User: An isoleucine in a loop of RsfS, the ribosomal silencing factor from Desulfovibrionales, lies where all three binding loops of a nanobody meet. What does this site want from a binder?

Target: MKTKEKKFKQIDTKDKVQLVAEWLDEKQASDVSAVDVQGICPIAEVVMVAGAKGVRHAQALADFVLEQLSKENIEYLGMEGYKTGDWILLDLNDIIVHIFQEDNRGFYNVEGLWSEGTRMDLNLKPQD

Starting nanobody: EVQLLESGGGLVQPGGSLRLSCAASGFIIHSNKMSWVRQAPGKGPEWVSGIWGDQGFIYYADSVKGRFTISRDNSKNTLYLQMNSLRAEDTAVYYCAKISIYPLLYITFDYRGQGTLVTVSS

The two are predicted to dock like this:
Amino acid sequence: MKTKEKKFKQIDTKDKVQLVAEWLDEKQASDVSAVDVQGICPIAEVVMVAGAKGVRHAQALADFVLEQLSKENIEYLGMEGYKTGDWILLDLNDIIVHIFQEDNRGFYNVEGLWSEGTRMDLNLKPQD
Amino acid sequence: EVQLLESGGGLVQPGGSLRLSCAASGFIIHSNKMSWVRQAPGKGPEWVSGIWGDQGFIYYADSVKGRFTISRDNSKNTLYLQMNSLRAEDTAVYYCAKISIYPLLYITFDYRGQGTLVTVSS
Repeated sequence: MKTKEKKFKQIDTKDKVQLVAEWLDEKQASDVSAVDVQGICPIAEVVMVAGAKGVRHAQALADFVLEQLSKENIEYLGMEGYKTGDWILLDLNDIIVHIFQEDNRGFYNVEGLWSEGTRMDLNLKPQD
Repeated sequence: EVQLLESGGGLVQPGGSLRLSCAASGFIIHSNKMSWVRQAPGKGPEWVSGIWGDQGFIYYADSVKGRFTISRDNSKNTLYLQMNSLRAEDTAVYYCAKISIYPLLYITFDYRGQGTLVTVSS
């Protein structure tokens, strides 16, 4: 069936999670994780978390993800916290991505807030 | 000048139906996470349903699944909630809302209208 050209790429949530994880890993984010939060979070299906070495690295990770989303024509709804870089949130619709500075990650205990969710396996290549 | 105007509420008997509308201006509803939220007398807000982004992911609270249908008409920038098989516990003021998420996991209903009252009573 012929349809109107879609504004954004149609991509399954699991596949989108994998792409984002690979992009963050490519730019050396630490401890990239994803949690399926369906049924416990009213505003997302997956929460992803990644660590950054500092403000500039956090901002660079966000910039790279946004660049890749644009190249892949994947929907992006918004970003918060970029200017300070302490905790950057990217809203990819069904996925929320958090980028923290490594020193602050345990302080906020973001993974613990979603501890009742199901951790997703990420297929990341070992870094040399 | 973001504005949201809810309408379509009223008095209905149990088992009846109502269709709520929300006309939005000042922003594009299909570029945002839109939701219906209700507040019963003496209670806090309860999220009811959402339709998110251009892809149009649709979600419902367990309490309304199978009875309520969220939809939108993007050309009219208008959100709808079809409510069937209404029950007394559905009595509330219904708001349409734009959902926002901030760092430290704050979830807010930053933009909402005046609401439309739904009363389900025999």

Model: All structures and outcomes here are computed predictions rather than measurements. With each chain numbered sequentially, that residue is target Ile43. The binder's Lys33 in CDR1 hydrogen-bonds to its backbone, while Trp52 in CDR2 and three CDR3 isoleucines pack against it.

User: What does Gly53Gln/Ile101Leu do to the binder?

Model: The modelled interface deteriorates. Gly53 in CDR2 originally grazes target Glu75, Leu77 and Asn93, and Ile101 in CDR3 rests against the target's hydrophobic Ile43, Leu89 and Ile96. The variant has no reliable pose, so crowding at either position is only a guess.

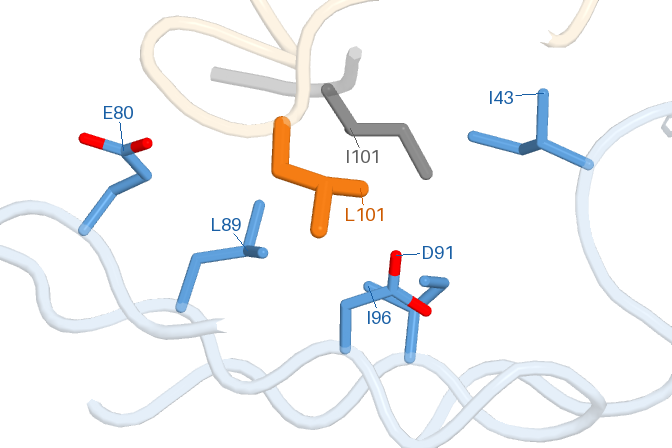
Ile101Leu near target Ile43, Leu89 and Ile96, with the old side chain gray, the new one orange and target residues blue. Throughout, dashed lines are the polar contacts of just the one model drawn; only those that persist from model to model count as bonds in the text.

User: And Trp52Asn/Gln55Gly/Leu105Gly?

Model: This step also makes the modelled interface deteriorate. Beforehand, Trp52 covers target Pro42, Ile43 and Ala44, Gln55's backbone bonds to target Glu75, and Leu105 in CDR3 meets target His98, Leu113 and Trp114. Smaller residues probably sacrifice packing, though the new contacts are uncertain.

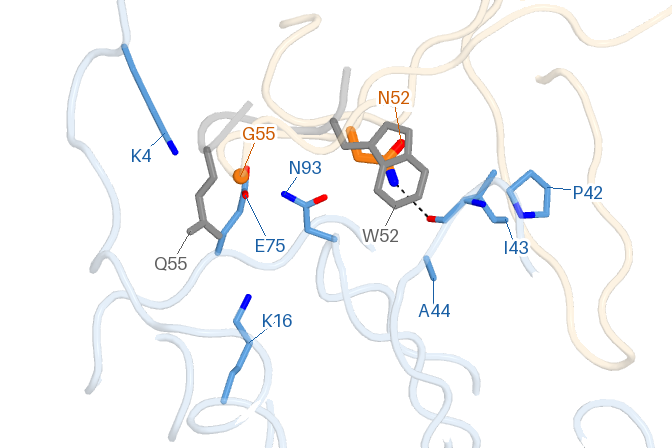
Trp52Asn/Gln55Gly beside target Pro42, Ile43, Glu75 and Asn93.

User: What about Lys33Ser/Ile101Leu/Tyr102Glu?

Model: The modelled interface deteriorates, and the binder cannot be placed confidently. Serine cannot keep Lys33's salt bridge to target Asp91, and glutamate brings a like charge to where Tyr102 meets target Glu80. Either could hurt, as could the leucine.

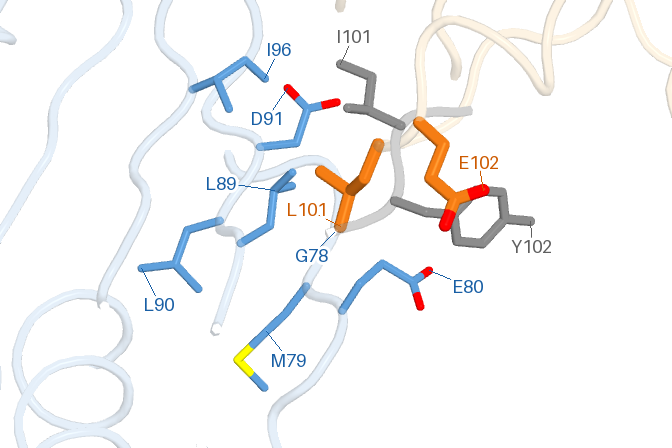
Ile101Leu/Tyr102Glu overlaid on the earlier pose, near target Glu80, Leu89 and Asp91.

User: How does Ser31Ile/Phe57His/Ile107Val fare?

Model: It brings a deterioration in the modelled interface. At the start, Ser31 in CDR1 skims target Leu77, Phe57 in CDR2 lies against target Asn93 and Asp94, and Ile107 in CDR3 touches target Ile43. Without a dependable new pose, the cause is unclear.

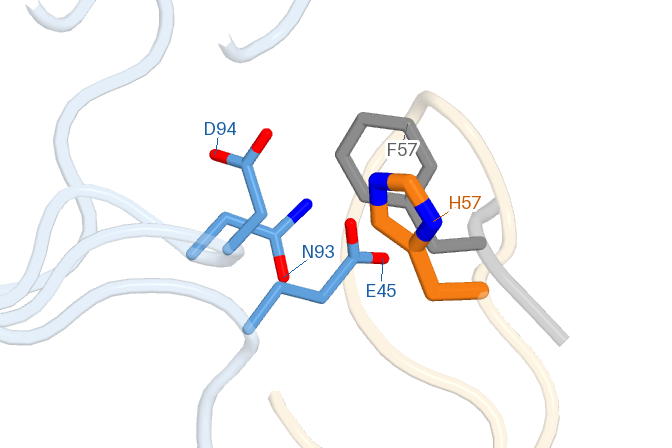
Phe57His beside target Glu45, Asn93 and Asp94.

User: And Tyr59Thr/Ile101Val?

Model: The modelled interface deteriorates, so the starting design remains the current lead. Tyr59 in CDR2 packs against and hydrogen-bonds to target Glu45. Threonine may fall short of it, and valine may underfill the hydrophobic patch, but the variant's placement is unresolved.

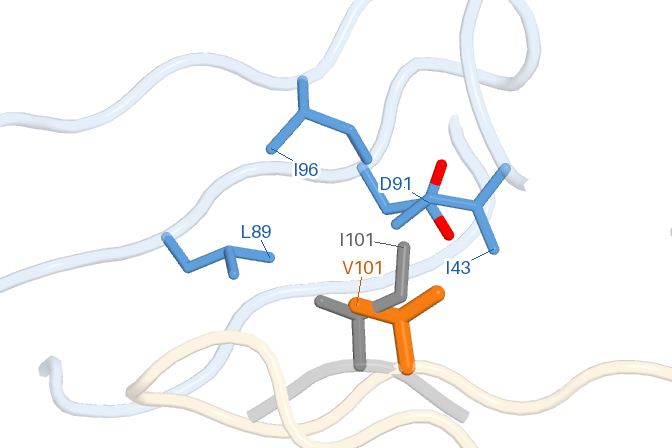
Ile101Val among target Ile43, Leu89 and Ile96.

User: What happens with Asp54Tyr/Ile99Pro?

Model: The modelled interface improves, making this the current lead. In CDR2, Asp54 lies against target Lys7 and Phe8; Tyr54 meets target Lys6 and Phe8, keeping the backbone hydrogen bond to target Glu75. A neutral ring may suit those aromatic and acidic neighbours. Pro99 preserves contact with target Ile43 and may stiffen CDR3, so either swap could be responsible.

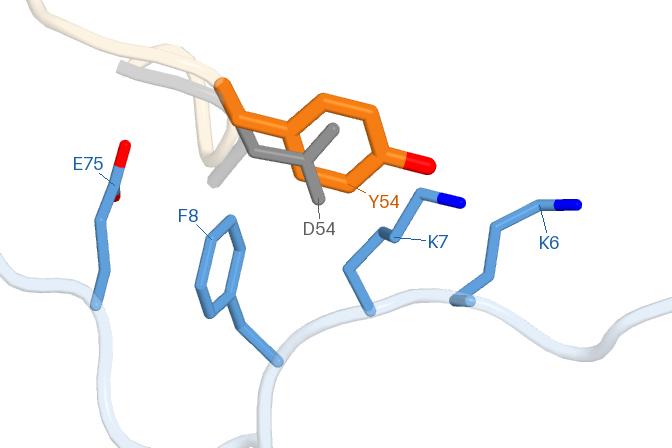
Asp54Tyr with target Lys6, Lys7, Phe8 and Glu75.

User: What about Ser31Lys/Gly53Val/Phe57Pro?

Model: The modelled interface deteriorates sharply, and no trustworthy pose emerges. Lysine adds charge near target Leu77, valine adds bulk near target Glu75, and proline removes the aromatic ring beside target Asn93 and Asp94. Distortion of CDR2 is one plausible cause.

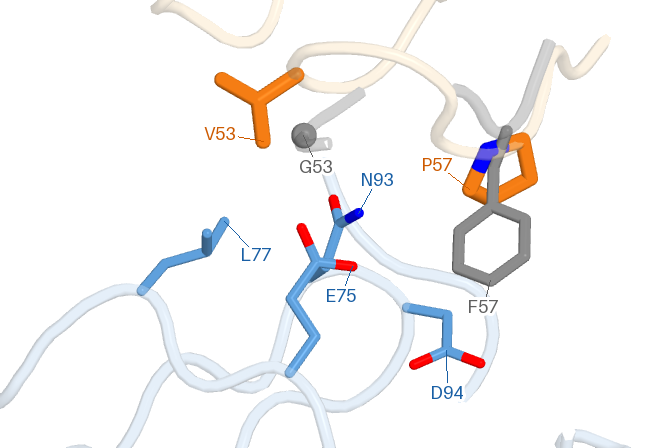
Phe57Pro/Gly53Val near target Glu75, Leu77, Asn93 and Asp94.

User: And Pro103Leu/Ile107Leu?

Model: The modelled interface is about the same, and the current lead stays. In CDR3, Pro103 contacts target Glu80 and Trp87, whereas Leu103 contacts target Trp87 and Leu89 without the former backbone hydrogen bond. Binder positions 101 and 107 stop packing against target Ile43, so gains and losses may cancel.

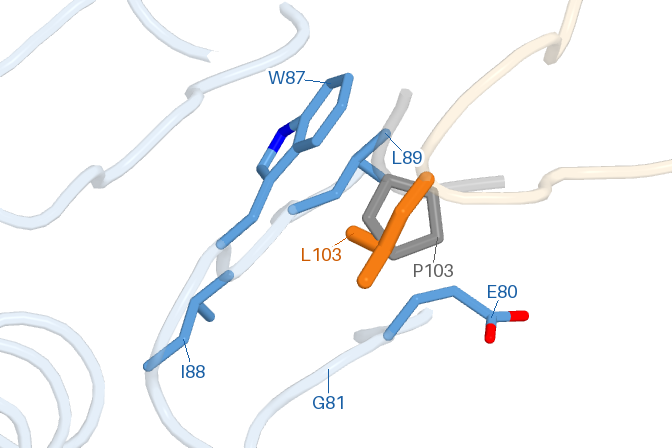
Pro103Leu beside target Glu80, Trp87 and Leu89.

User: What does Trp52Tyr/Phe57Asn do?

Model: It improves the modelled interface, and both swaps carry forward. Tyr52 gives up tryptophan's packing against target Ala44 and Asp94, but still covers target Pro42 and Ile43 and adds a hydrogen bond to Pro42's backbone. Asn57 only brushes phenylalanine's former partners, while Tyr54 gains packing against target Glu75. A ring bearing a hydroxyl may suit the target loop's exposed backbone, though neither swap is isolated.

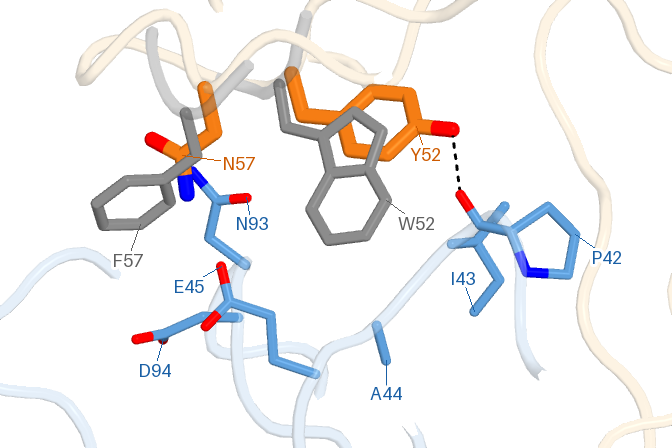
Trp52Tyr/Phe57Asn with target Pro42, Ile43, Asn93 and Asp94.

User: How about Gly53Ser/Tyr59Asn?

Model: Here the modelled interface deteriorates. Ser53 gains a hydrogen bond to target Glu75 and packing against target Leu77, but Tyr54 loses its backbone bond to that glutamate. Asn59 abandons target Glu45 for the backbone of target Pro42, and Tyr52's bond moves to target Ala44. The new bonds seem to displace a better arrangement.

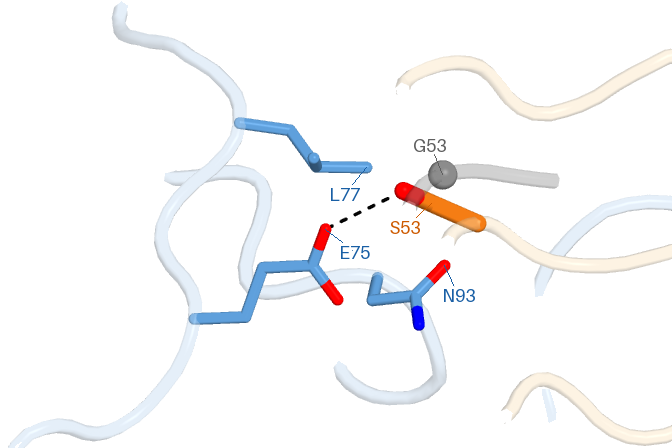
Gly53Ser among target Glu75, Leu77 and Asn93.

User: And Tyr54Ser/Leu104Gly?

Model: The modelled interface holds roughly steady, and neither swap is kept. Ser54 loses target Lys6 but retains target Phe8 and adds a side-chain hydrogen bond to target Glu75, perhaps compensating. Leu104 in CDR3 only grazes target Leu113, so glycine, also in light contact, has little to forfeit.

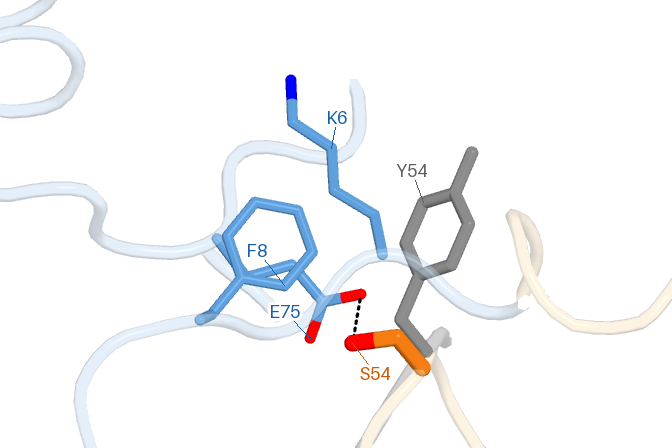
Tyr54Ser beside target Lys6, Phe8 and Glu75.

User: How does Gly53Thr/Tyr54Glu turn out?

Model: The modelled interface deteriorates severely. In the current lead, Gly53 sits lightly by target Glu75, Leu77 and Asn93, and Tyr54 lies against target Lys6, Phe8 and Glu75. Branched threonine may crowd that spot, and the new glutamate may be repelled by target Glu75, but the variant's pose is too uncertain to confirm either.

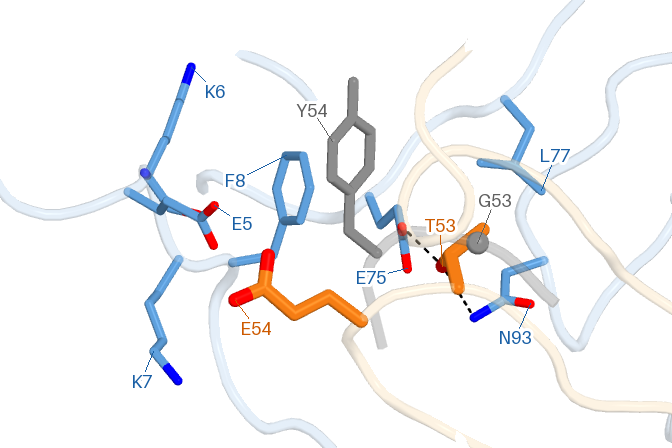
Tyr54Glu/Gly53Thr near target Lys6, Phe8, Glu75 and Leu77.

User: What comes of Pro103Trp/Leu104Tyr/Ile107Tyr?

Model: The modelled interface improves, and this becomes the current lead. The pose shifts: where leucine made scant contact, Tyr104 nestles against target Cys41, Ile43, His98 and Leu113, hydrogen-bonding to the histidine. Binder position 103 moves from target Trp87 to Pro42, while Tyr107 finds no lasting partner. Asn57 gains a hydrogen bond to target Asn93, although Ile101 leaves target Ile43 and Leu105 leaves target His98. Tyr104 looks well matched to a greasy patch with a polar member, but the result belongs to the swaps together.

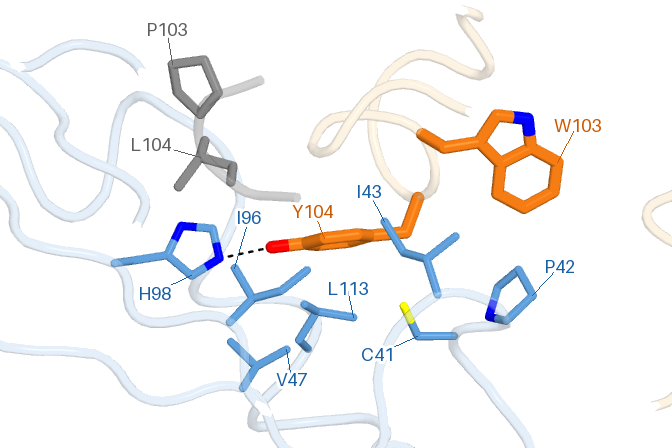
Leu104Tyr/Pro103Trp near target Cys41, Pro42, His98 and Leu113, with the old binder overlaid on the new pose.

User: What about Lys33Tyr/Tyr104Ser?

Model: The modelled interface deteriorates greatly, leaving no credible pose. Lys33 pairs with target Asp91 and bonds to the backbones of target Ile43 and Asn93, a network that neutral tyrosine is unlikely to reproduce. Serine also removes the ring beside target His98, so both losses may matter.

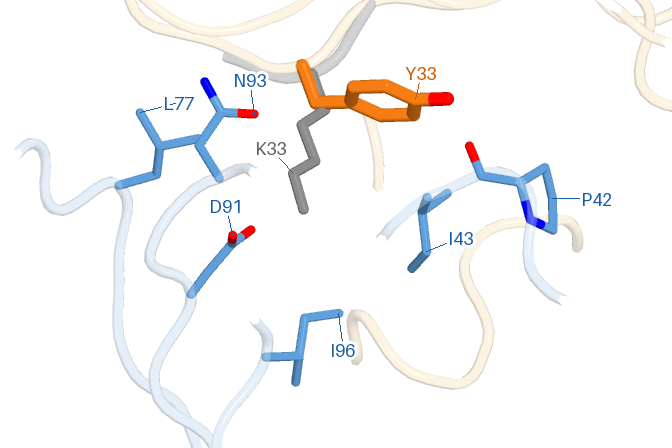
Lys33Tyr overlaid on the earlier pose, near target Ile43, Asp91 and Asn93.

User: And Tyr52Arg/Tyr54Ser?

Model: A large deterioration of the modelled interface follows. Arg52 forms a salt bridge with target Glu45 but loses tyrosine's packing and hydrogen bond at target Pro42. Tyr59 stops packing against target Glu45, and Gln55 loses its bond to target Glu75. Ser54 makes the same contacts as when it was tolerated, so arginine is the likelier cause.

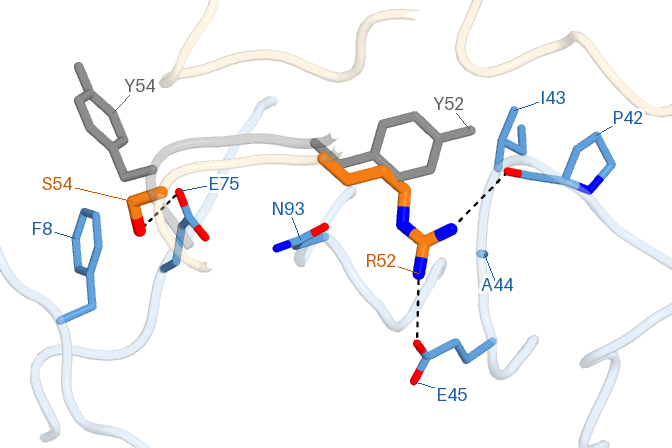
Tyr52Arg/Tyr54Ser with target Phe8, Pro42, Glu45 and Glu75.

User: Which design is best overall?

Model: The current lead, carrying Trp52Tyr/Asp54Tyr/Phe57Asn/Ile99Pro/Pro103Trp/Leu104Tyr/Ile107Tyr. Its interface is confidently modelled and predicted to be far better than the start's.

Its sequence: EVQLLESGGGLVQPGGSLRLSCAASGFIIHSNKMSWVRQAPGKGPEWVSGIYGYQGNIYYADSVKGRFTISRDNSKNTLYLQMNSLRAEDTAVYYCAKPSIYWYLYYTFDYRGQGTLVTVSS

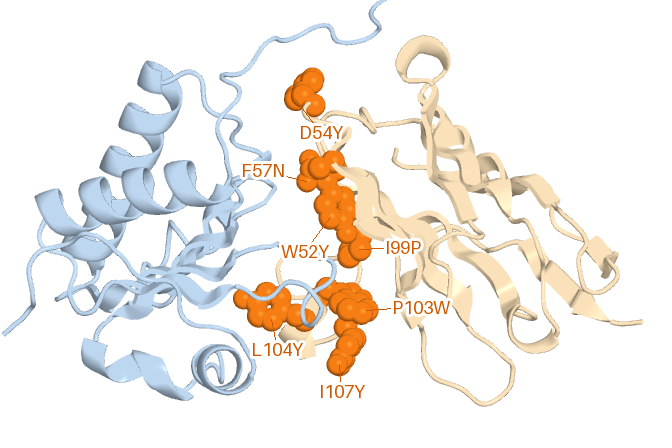
The final complex, with the target pale blue, the binder pale orange and side chains differing from the start as orange spheres.

User: So what does this target want?

Model: The predictions favor a lysine at binder position 33 facing target Asp91, and tyrosines that both pack and hydrogen-bond: Tyr52 at target Pro42, Tyr59 at target Glu45 and Tyr104 at target His98. They also favor keeping hydrophobic Ile101 against target Leu89 and Ile96, with aromatic CDR3 residues around target Trp87. Binder position 54 appears to accept tyrosine or serine.

They disfavor variants that enlarge Gly53, put charge at binder positions 52 or 54, or shorten the binder's Tyr59, although these lessons are inferred from combined swaps. A new hydrogen bond or salt bridge seems a poor trade when it disrupts the contacts around the target's Pro42 to Glu45 loop.